# Exploring a minibinder's interface with an 8-oxo-dGTP diphosphatase

The surface this binder covers is a largely helical patch of leucines, prolines and aromatic rings, bordered by acidic side chains and accessible backbone groups. It belongs to the 8-oxo-dGTP diphosphatase of a Clostridiales bacterium.

Target sequence: MSEGHGEILVVAALIAGPPHNGLPTWLLTRRSTPGAGYGQWELPGGKVEPGESPADALVRELQEELSITARIGRRRHVLSYKYPARRVILISFEVESEEKTWQLSVHDEARFVTAAEALTLPLLPADFYLFDDLMN

Starting minibinder, 73 residues: MRAEEVIEEVQREYAEPAKNLSERISRVIEILSLIYKYLAENPGDEDDKDELLNMYYFFQLVLRVARRLAAAQ

Co-folded model of the target and the binder:
Amino acid sequence: MSEGHGEILVVAALIAGPPHNGLPTWLLTRRSTPGAGYGQWELPGGKVEPGESPADALVRELQEELSITARIGRRRHVLSYKYPARRVILISFEVESEEKTWQLSVHDEARFVTAAEALTLPLLPADFYLFDDLMN
Amino acid sequence: MRAEEVIEEVQREYAEPAKNLSERISRVIEILSLIYKYLAENPGDEDDKDELLNMYYFFQLVLRVARRLAAAQ
């Protein structure tokens, strides 16, 4: 009926890992909290809160989810995806971190994957559109 | 079968990781066939139509990308 016709703004991190067979890899995390998206894979990130810039939101989310201090780099993507309850505007950024190990809080696995490996995983739809763009 | 049941089946099929791109392609073709069949057989059903169409477009993209990557390997 009157669903939230506003959009939610979500930020995601492109954290590069070691190349595999000369192909780039990026960090994906598997959702482990009960509810929507349980067991699906995503780029780490989250909602932008009122009064936050997208970059500040991503710093906060990476501290919360991975326990890292992130340096936010170039914006790579802005895309829109309509989920049943609301439209998500997804902004991705290249991210650098001195930490190379993670303490996960809301995810139960983190893995550096190539694009081909990512396609074998159940990625959240918005995140899949990011990988399509990365592969072109 | 109802639209809700199709959506649930598609979600269940996608939630399983594929062993490789070939398996992903095969499963996505099955998913696309299921959605297409439902839409063709229920042209007047507006319930969940937007969601089914979004899923169809999403899985068409998945299929295209997976085929491209498989051909490159």
């Amino acid at each position: 009926m009157s669903e939230g016709h506003g959009e939610i703004l979500v930020v995601a991190a492109l954290i590069a890992g070691p190349p595999h067979n000369g192909l780039p890899t990026w960090l994906l995390t598997r959702r482990s909290t009960p509810g929507a998206g349980y067991g699906q894979w995503e780029l780490p990130g989250g909602k932008v809160e009122p009064g936050e810039s997208p970059a500040d939101a991503l710093v906060r989310e990476l501290q919360e989810e991975l326990s890292i201090t992130a340096r936010i780099g170039r914006r790579r993507h802005v895309l829109s995806y309509k989920y049943p309850a609301r439209r998500v505007i997804l902004i991705s950024f290249e991210v650098e971190s001195e930490e190379k190990t993670w303490q996960l809080s809301v995810h139960d696995e983190a893995r550096f994957v190539t694009a081909a490996e990512a396609l074998t995983l159940p990625l959240l739809p918005a995140d899949f559109y990011l990988f399509d763009d990365l592969m072109n | 079968m109802r639209a809700e049941e199709v959506i649930e089946e598609v979600q269940r099929e996608y939630a399983e990781p594929a062993k490789n791109l070939s398996e992903r392609i095969s499963r996505v073709i099955e998913i696309l066939s299921l959605i297409y069949k439902y839409l063709a057989e229920n042209p007047g059903d507006e319930d969940d139509k937007d969601e089914l169409l979004n899923m169809y477009y999403f899985f068409q993209l998945v299929l295209r990308v997976a085929r491209r990557l498989a051909a490159a390997q």

The binder's third helix lays F58, L61, V62 and V65 around target F128, while its R68 forms a salt bridge with target D132. Binder Y14, A18 and R24 make hydrogen bonds to the target's backbone.

All structures and binding effects here come from calculation rather than experiment. Each mutant is made from the incumbent, the best design so far, and compared with it.

## 1. P17K and V65H

Together, P17K in a loop and V65H in helix 3 are predicted to destabilize the complex severely. V65 nestles against target L119, F128 and M135, whereas P17 only grazes the target. A polar histidine may suit that greasy patch poorly, but the mutant cannot be placed reliably and neither substitution is isolated. The starting design stays.

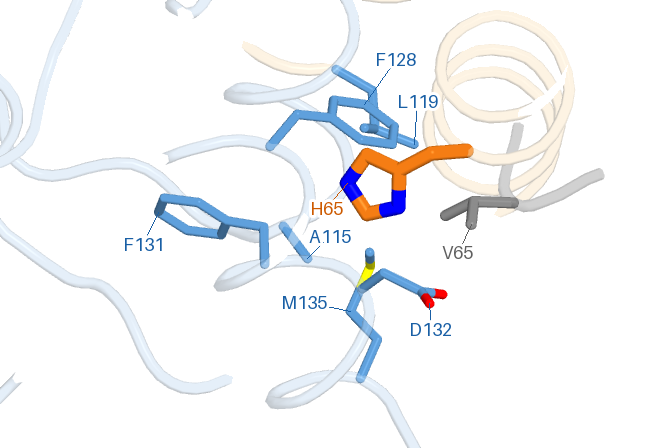
V65H overlaid on the earlier pose near target L119, F128 and M135, with the old side chain gray, the new one orange and target residues blue. Each close-up shows one of several predicted models, with close polar atoms joined by dashes; the text follows the consensus of the predictions, so the two can differ.

## 2. N54H

N54H, in helix 3, is expected to enhance affinity. The asparagine hardly reaches target Y81 and K82, but histidine hydrogen-bonds to Y81 and rests against target Y81, Y83, P84 and P125. Its flat, polar ring seems to fit this aromatic corner well enough to outweigh some packing lost by binder E51 and L61. This mutant becomes the incumbent.

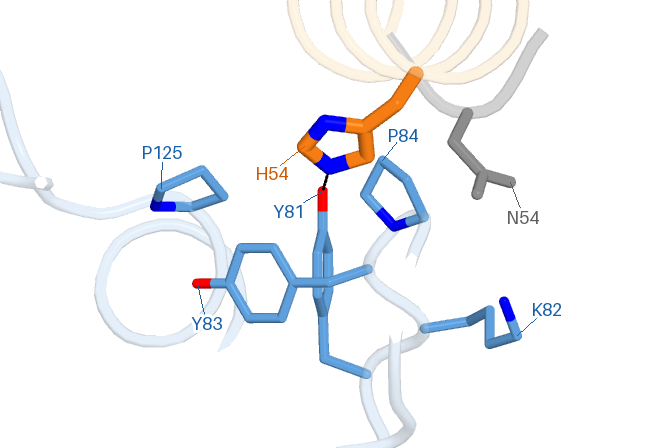
N54H beside target Y81, Y83, P84 and P125.

## 3. E51M

The helix 3 substitution E51M is predicted to destabilize the complex. Methionine leans on target P84, which glutamate only brushes, and binder L61 regains target Y129, but binder H54 loses target P125. Added local packing need not pay off overall, and E51 is kept.

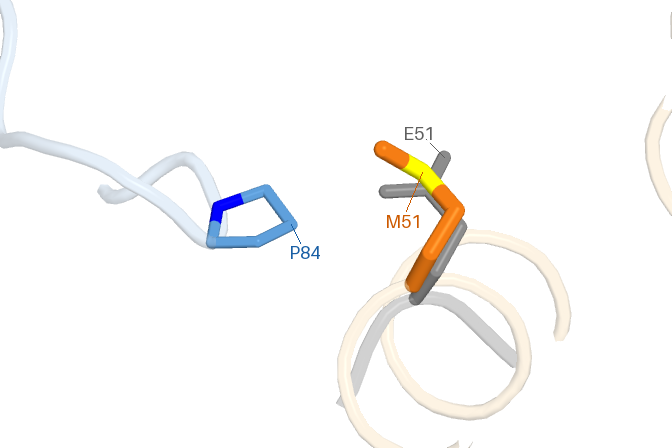
E51M next to target P84.

## 4. K19S and L61R

Pairing K19S with L61R is expected to enhance affinity greatly. In helix 3, L61 touches target F128; arginine keeps that contact, adds target Y129 and forms a salt bridge with target D132. Its long stem and charged tip plausibly suit an aromatic patch with an acidic rim. Binder loop position 19 makes no lasting contact either way, though it could act indirectly. Both substitutions are carried forward.

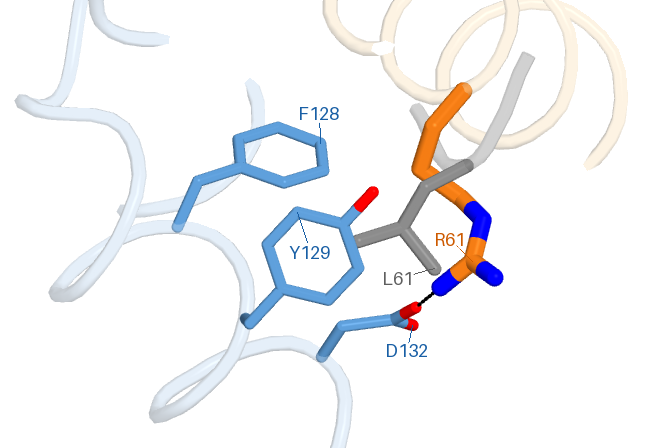
L61R with target F128, Y129 and D132.

## 5. Q11N and F58H

With Q11N and F58H, predicted affinity is essentially unchanged. In helix 1, asparagine turns glancing contacts into packing on target A36 and a hydrogen bond to target Q40. In helix 3, histidine retains target P125 and F128 but loses Y129. A gain and a loss may cancel, and the incumbent stands.

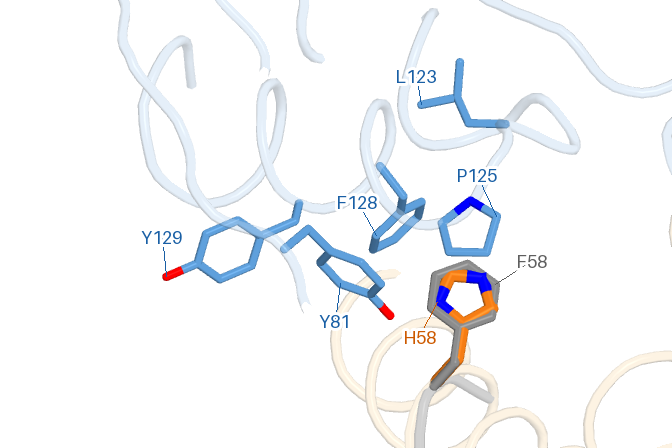
F58H among target P125, F128 and Y129.

## 6. E51M

E51M, now made in the incumbent carrying S19 and R61, is expected to reduce affinity sharply. Either side chain lies against target P84, so methionine adds no new partner. Meanwhile binder R24 loses its packing on target T120 and its hydrogen bonds to the backbone of target L119 and L121. The mutant is discarded.

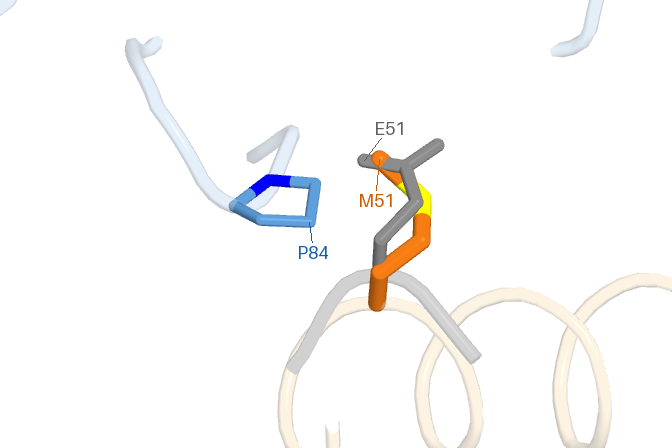
E51M alongside target P84.

## 7. A40K

A40K, in helix 2, is predicted to destabilize the complex. Neither side chain has a steady partner on the target, yet binder R24 loses the same contacts as in mutant 6. The effect is presumably indirect, and alanine stays.

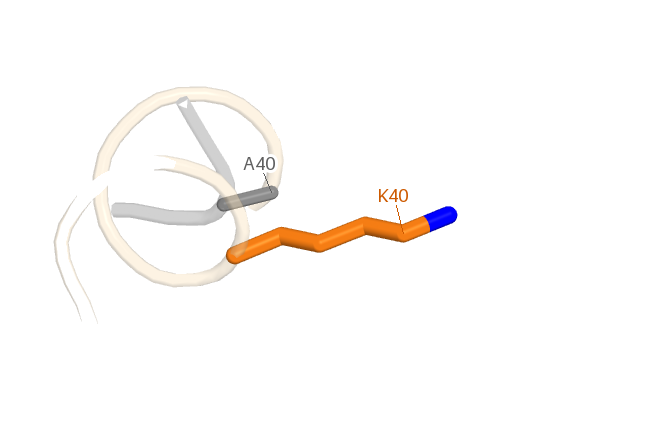
A40K, with no target residue near enough to draw.

## 8. E51F

Introducing E51F is expected to reduce affinity substantially. Phenylalanine meets target P84 just as glutamate does, so the contacts do not explain the result. Taken with the methionine mutants, it suggests that glutamate's charge or polarity matters more here than hydrophobic bulk. The incumbent is retained.

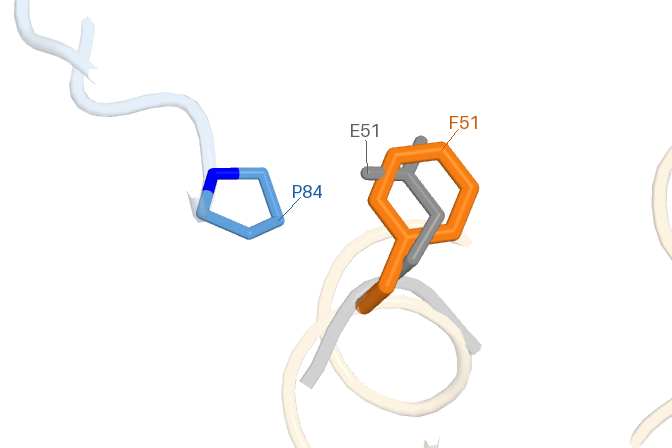
E51F beside target P84.

## 9. R24K and V62T

The combination of R24K and V62T is predicted to destabilize the complex strongly. From helix 2, arginine hydrogen-bonds to the backbone of target L119, T120 and L121; lysine holds only the last two. In helix 3, threonine still touches target F128 but brings a hydroxyl where valine offers only hydrocarbon. Either change could be costly, and neither is kept.

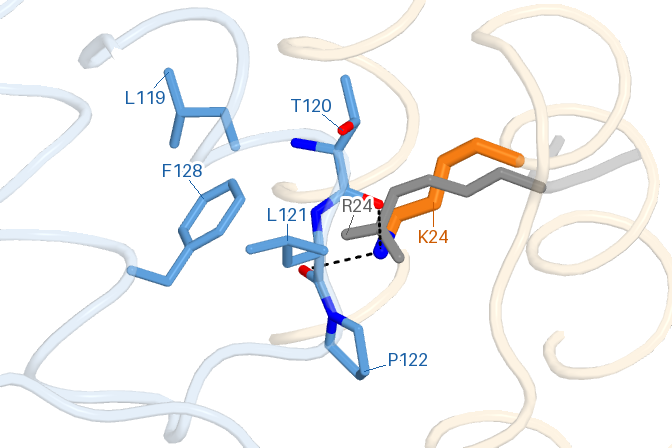
R24K near target L119, T120 and L121.

## 10. Y14H and F58M

Y14H with F58M is expected to reduce affinity markedly. Y14, in helix 1, sits against target Q40, P122 and L123 and hydrogen-bonds to the L123 backbone, while binder F58 covers target P125, F128 and Y129. Replacing both large rings may remove two anchors, although the mutant yields no trustworthy pose to inspect. The incumbent remains.

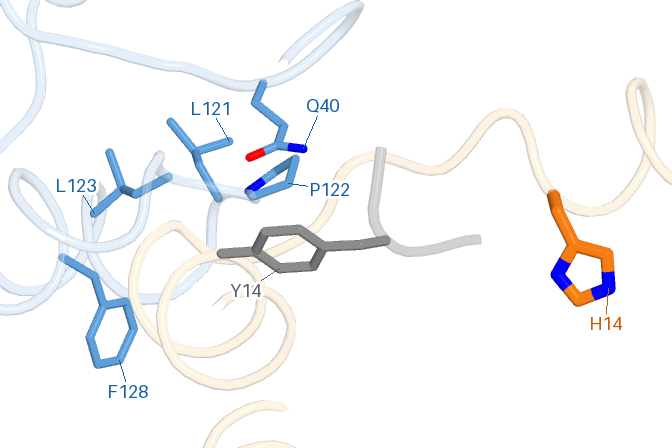
Y14H overlaid on the earlier pose near target Q40, P122 and L123.

## 11. H54I and R61L

H54I and R61L are jointly predicted to destabilize the complex by a wide margin. Isoleucine cannot make histidine's hydrogen bond to target Y81 and scarcely reaches that corner. Leucine preserves packing on target F128 and Y129 but forfeits the salt bridge to D132. New contacts from binder A18 and L21 apparently cannot compensate, and the pair is dropped.

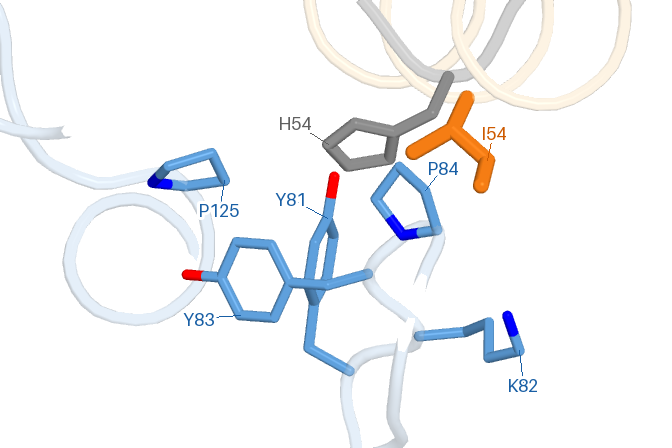
H54I with target Y81, K82, Y83 and P84.

## 12. Y14L and D50Y

The mutant bearing Y14L and D50Y is expected to reduce affinity greatly. Leucine lacks the ring and hydroxyl that tyrosine presents near target L123, while D50, in helix 3, only skims target P84 to begin with. Losing Y14 is a plausible cause, but the mutant's placement is too uncertain to tell. Neither substitution is adopted.

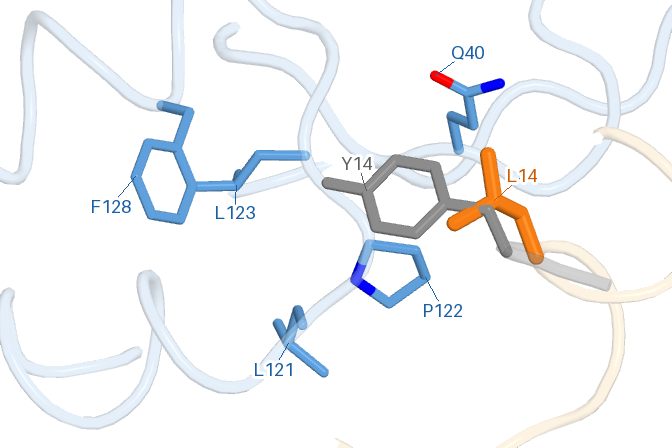
Y14L superimposed on the earlier pose beside target Q40, P122 and L123.

## 13. Q11N and R24K

Q11N combined with R24K is predicted to stabilize the complex. The contacts offer no clear reason: N11 only grazes target Q40, and K24 keeps its packing and backbone hydrogen bond at target T120 while losing arginine's other two bonds. Both substitutions have appeared in discarded pairs, which shows how little a double mutant says about each half. This one becomes the incumbent.

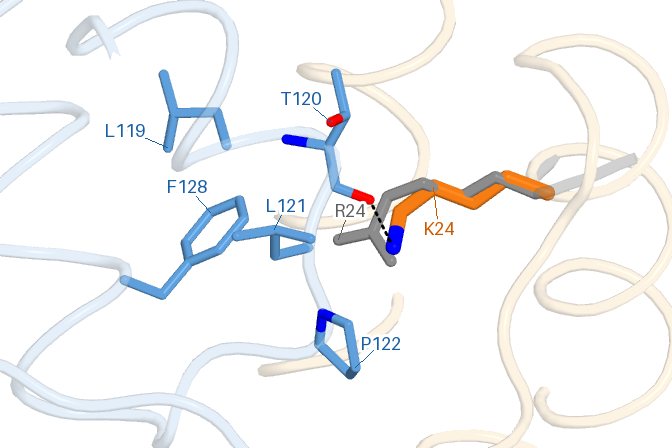
R24K alongside target L119, T120 and L121.

## 14. N11Y and Y14Q

N11Y plus Y14Q is expected to reduce affinity steeply. The new tyrosine, like N11, makes only fleeting contact with target Q40. Glutamine still meets target Q40 and P122 but loses both packing and the hydrogen bond at L123. A tyrosine one helical turn away seems no replacement for Y14, and the incumbent holds.

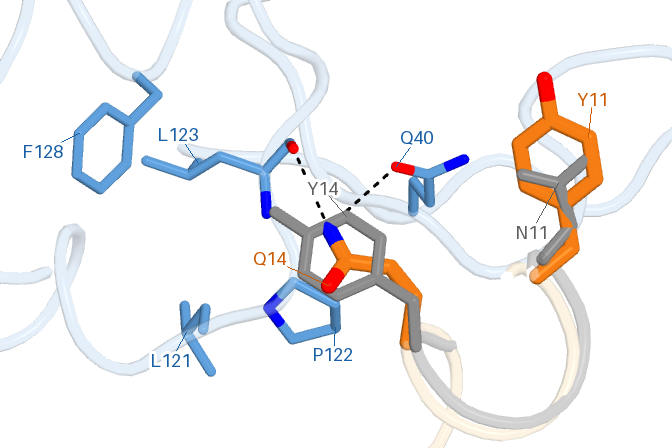
Y14Q and N11Y near target Q40, P122 and L123.

## 15. Y14L and E51W

Y14L and E51W together are predicted to destabilize the complex severely. Leucine trades tyrosine's contacts for a backbone hydrogen bond with target Q40, while tryptophan stays on target P84. The binder shifts, and its A18 engages target T120 in place of its K24. Both positions have figured in earlier setbacks, so either may contribute. The mutant is set aside.

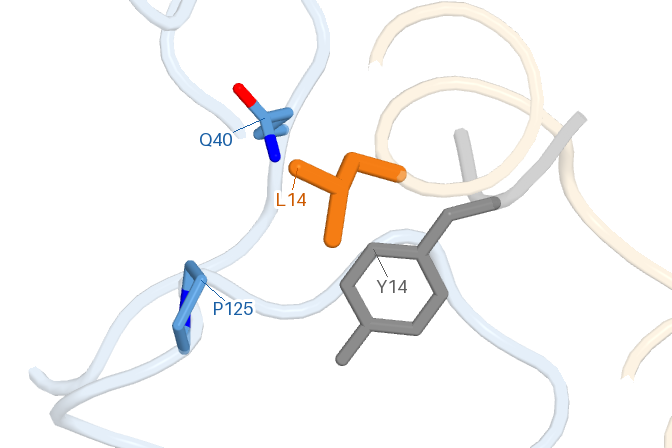
Y14L near target Q40 and P125, with the old binder overlaid on the new pose.

## 16. H54F and R61H

H54F with R61H is expected to reduce affinity. Both positions keep their packing partners, but phenylalanine gives up the hydrogen bond to target Y81, and histidine replaces salt bridges to target D132 and D133 with a hydrogen bond to D132. Polar interactions thus appear to add something beyond shape, though their shares cannot be separated. The incumbent is unchanged.

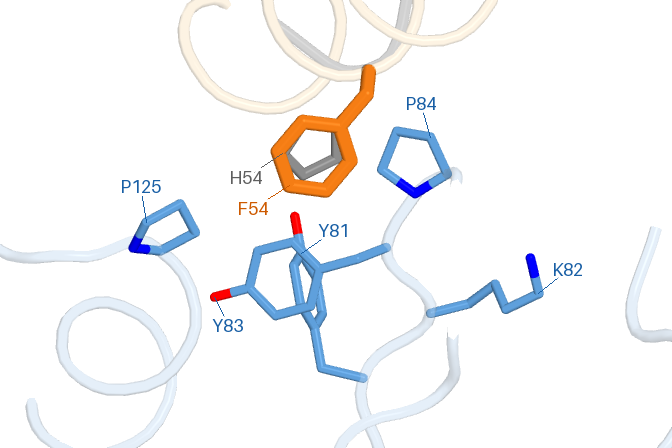
H54F among target Y81, Y83, P84 and P125.

## What this target wants from a binder

The best design is mutant 13, which carries Q11N, K19S, R24K, N54H and L61R. Its interface is modelled with confidence, and together these substitutions are expected to enhance affinity greatly over the start.

Final sequence: MRAEEVIEEVNREYAEPASNLSEKISRVIEILSLIYKYLAENPGDEDDKDELLHMYYFFQRVLRVARRLAAAQ

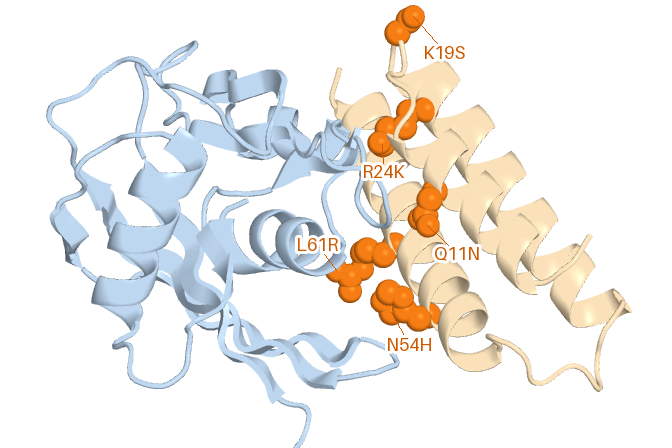
The final complex, with the target pale blue, the binder pale orange and side chains that differ from the start as orange spheres.

The predictions favor side chains that pack and make a polar interaction at once: tyrosine at binder position 14 against target P122 and L123, histidine at 54 against target Y81, and arginine at 61 reaching across target F128 and Y129 to D132 and D133. Only the histidine's benefit is isolated by a single substitution.

Around these, the favored design keeps nonpolar F58, V62, V65 and L69 over the target's L119 and F128 patch. It also places a basic residue at position 24 by the backbone of target T120, R68 opposite target D132, and E51 beside target P84.

The predictions argue against hydrophobic replacements for binder E51. Less directly, through paired substitutions, they also discourage replacing Y14, removing the polar interactions of H54 and R61, or putting polar side chains at binder positions 62 and 65.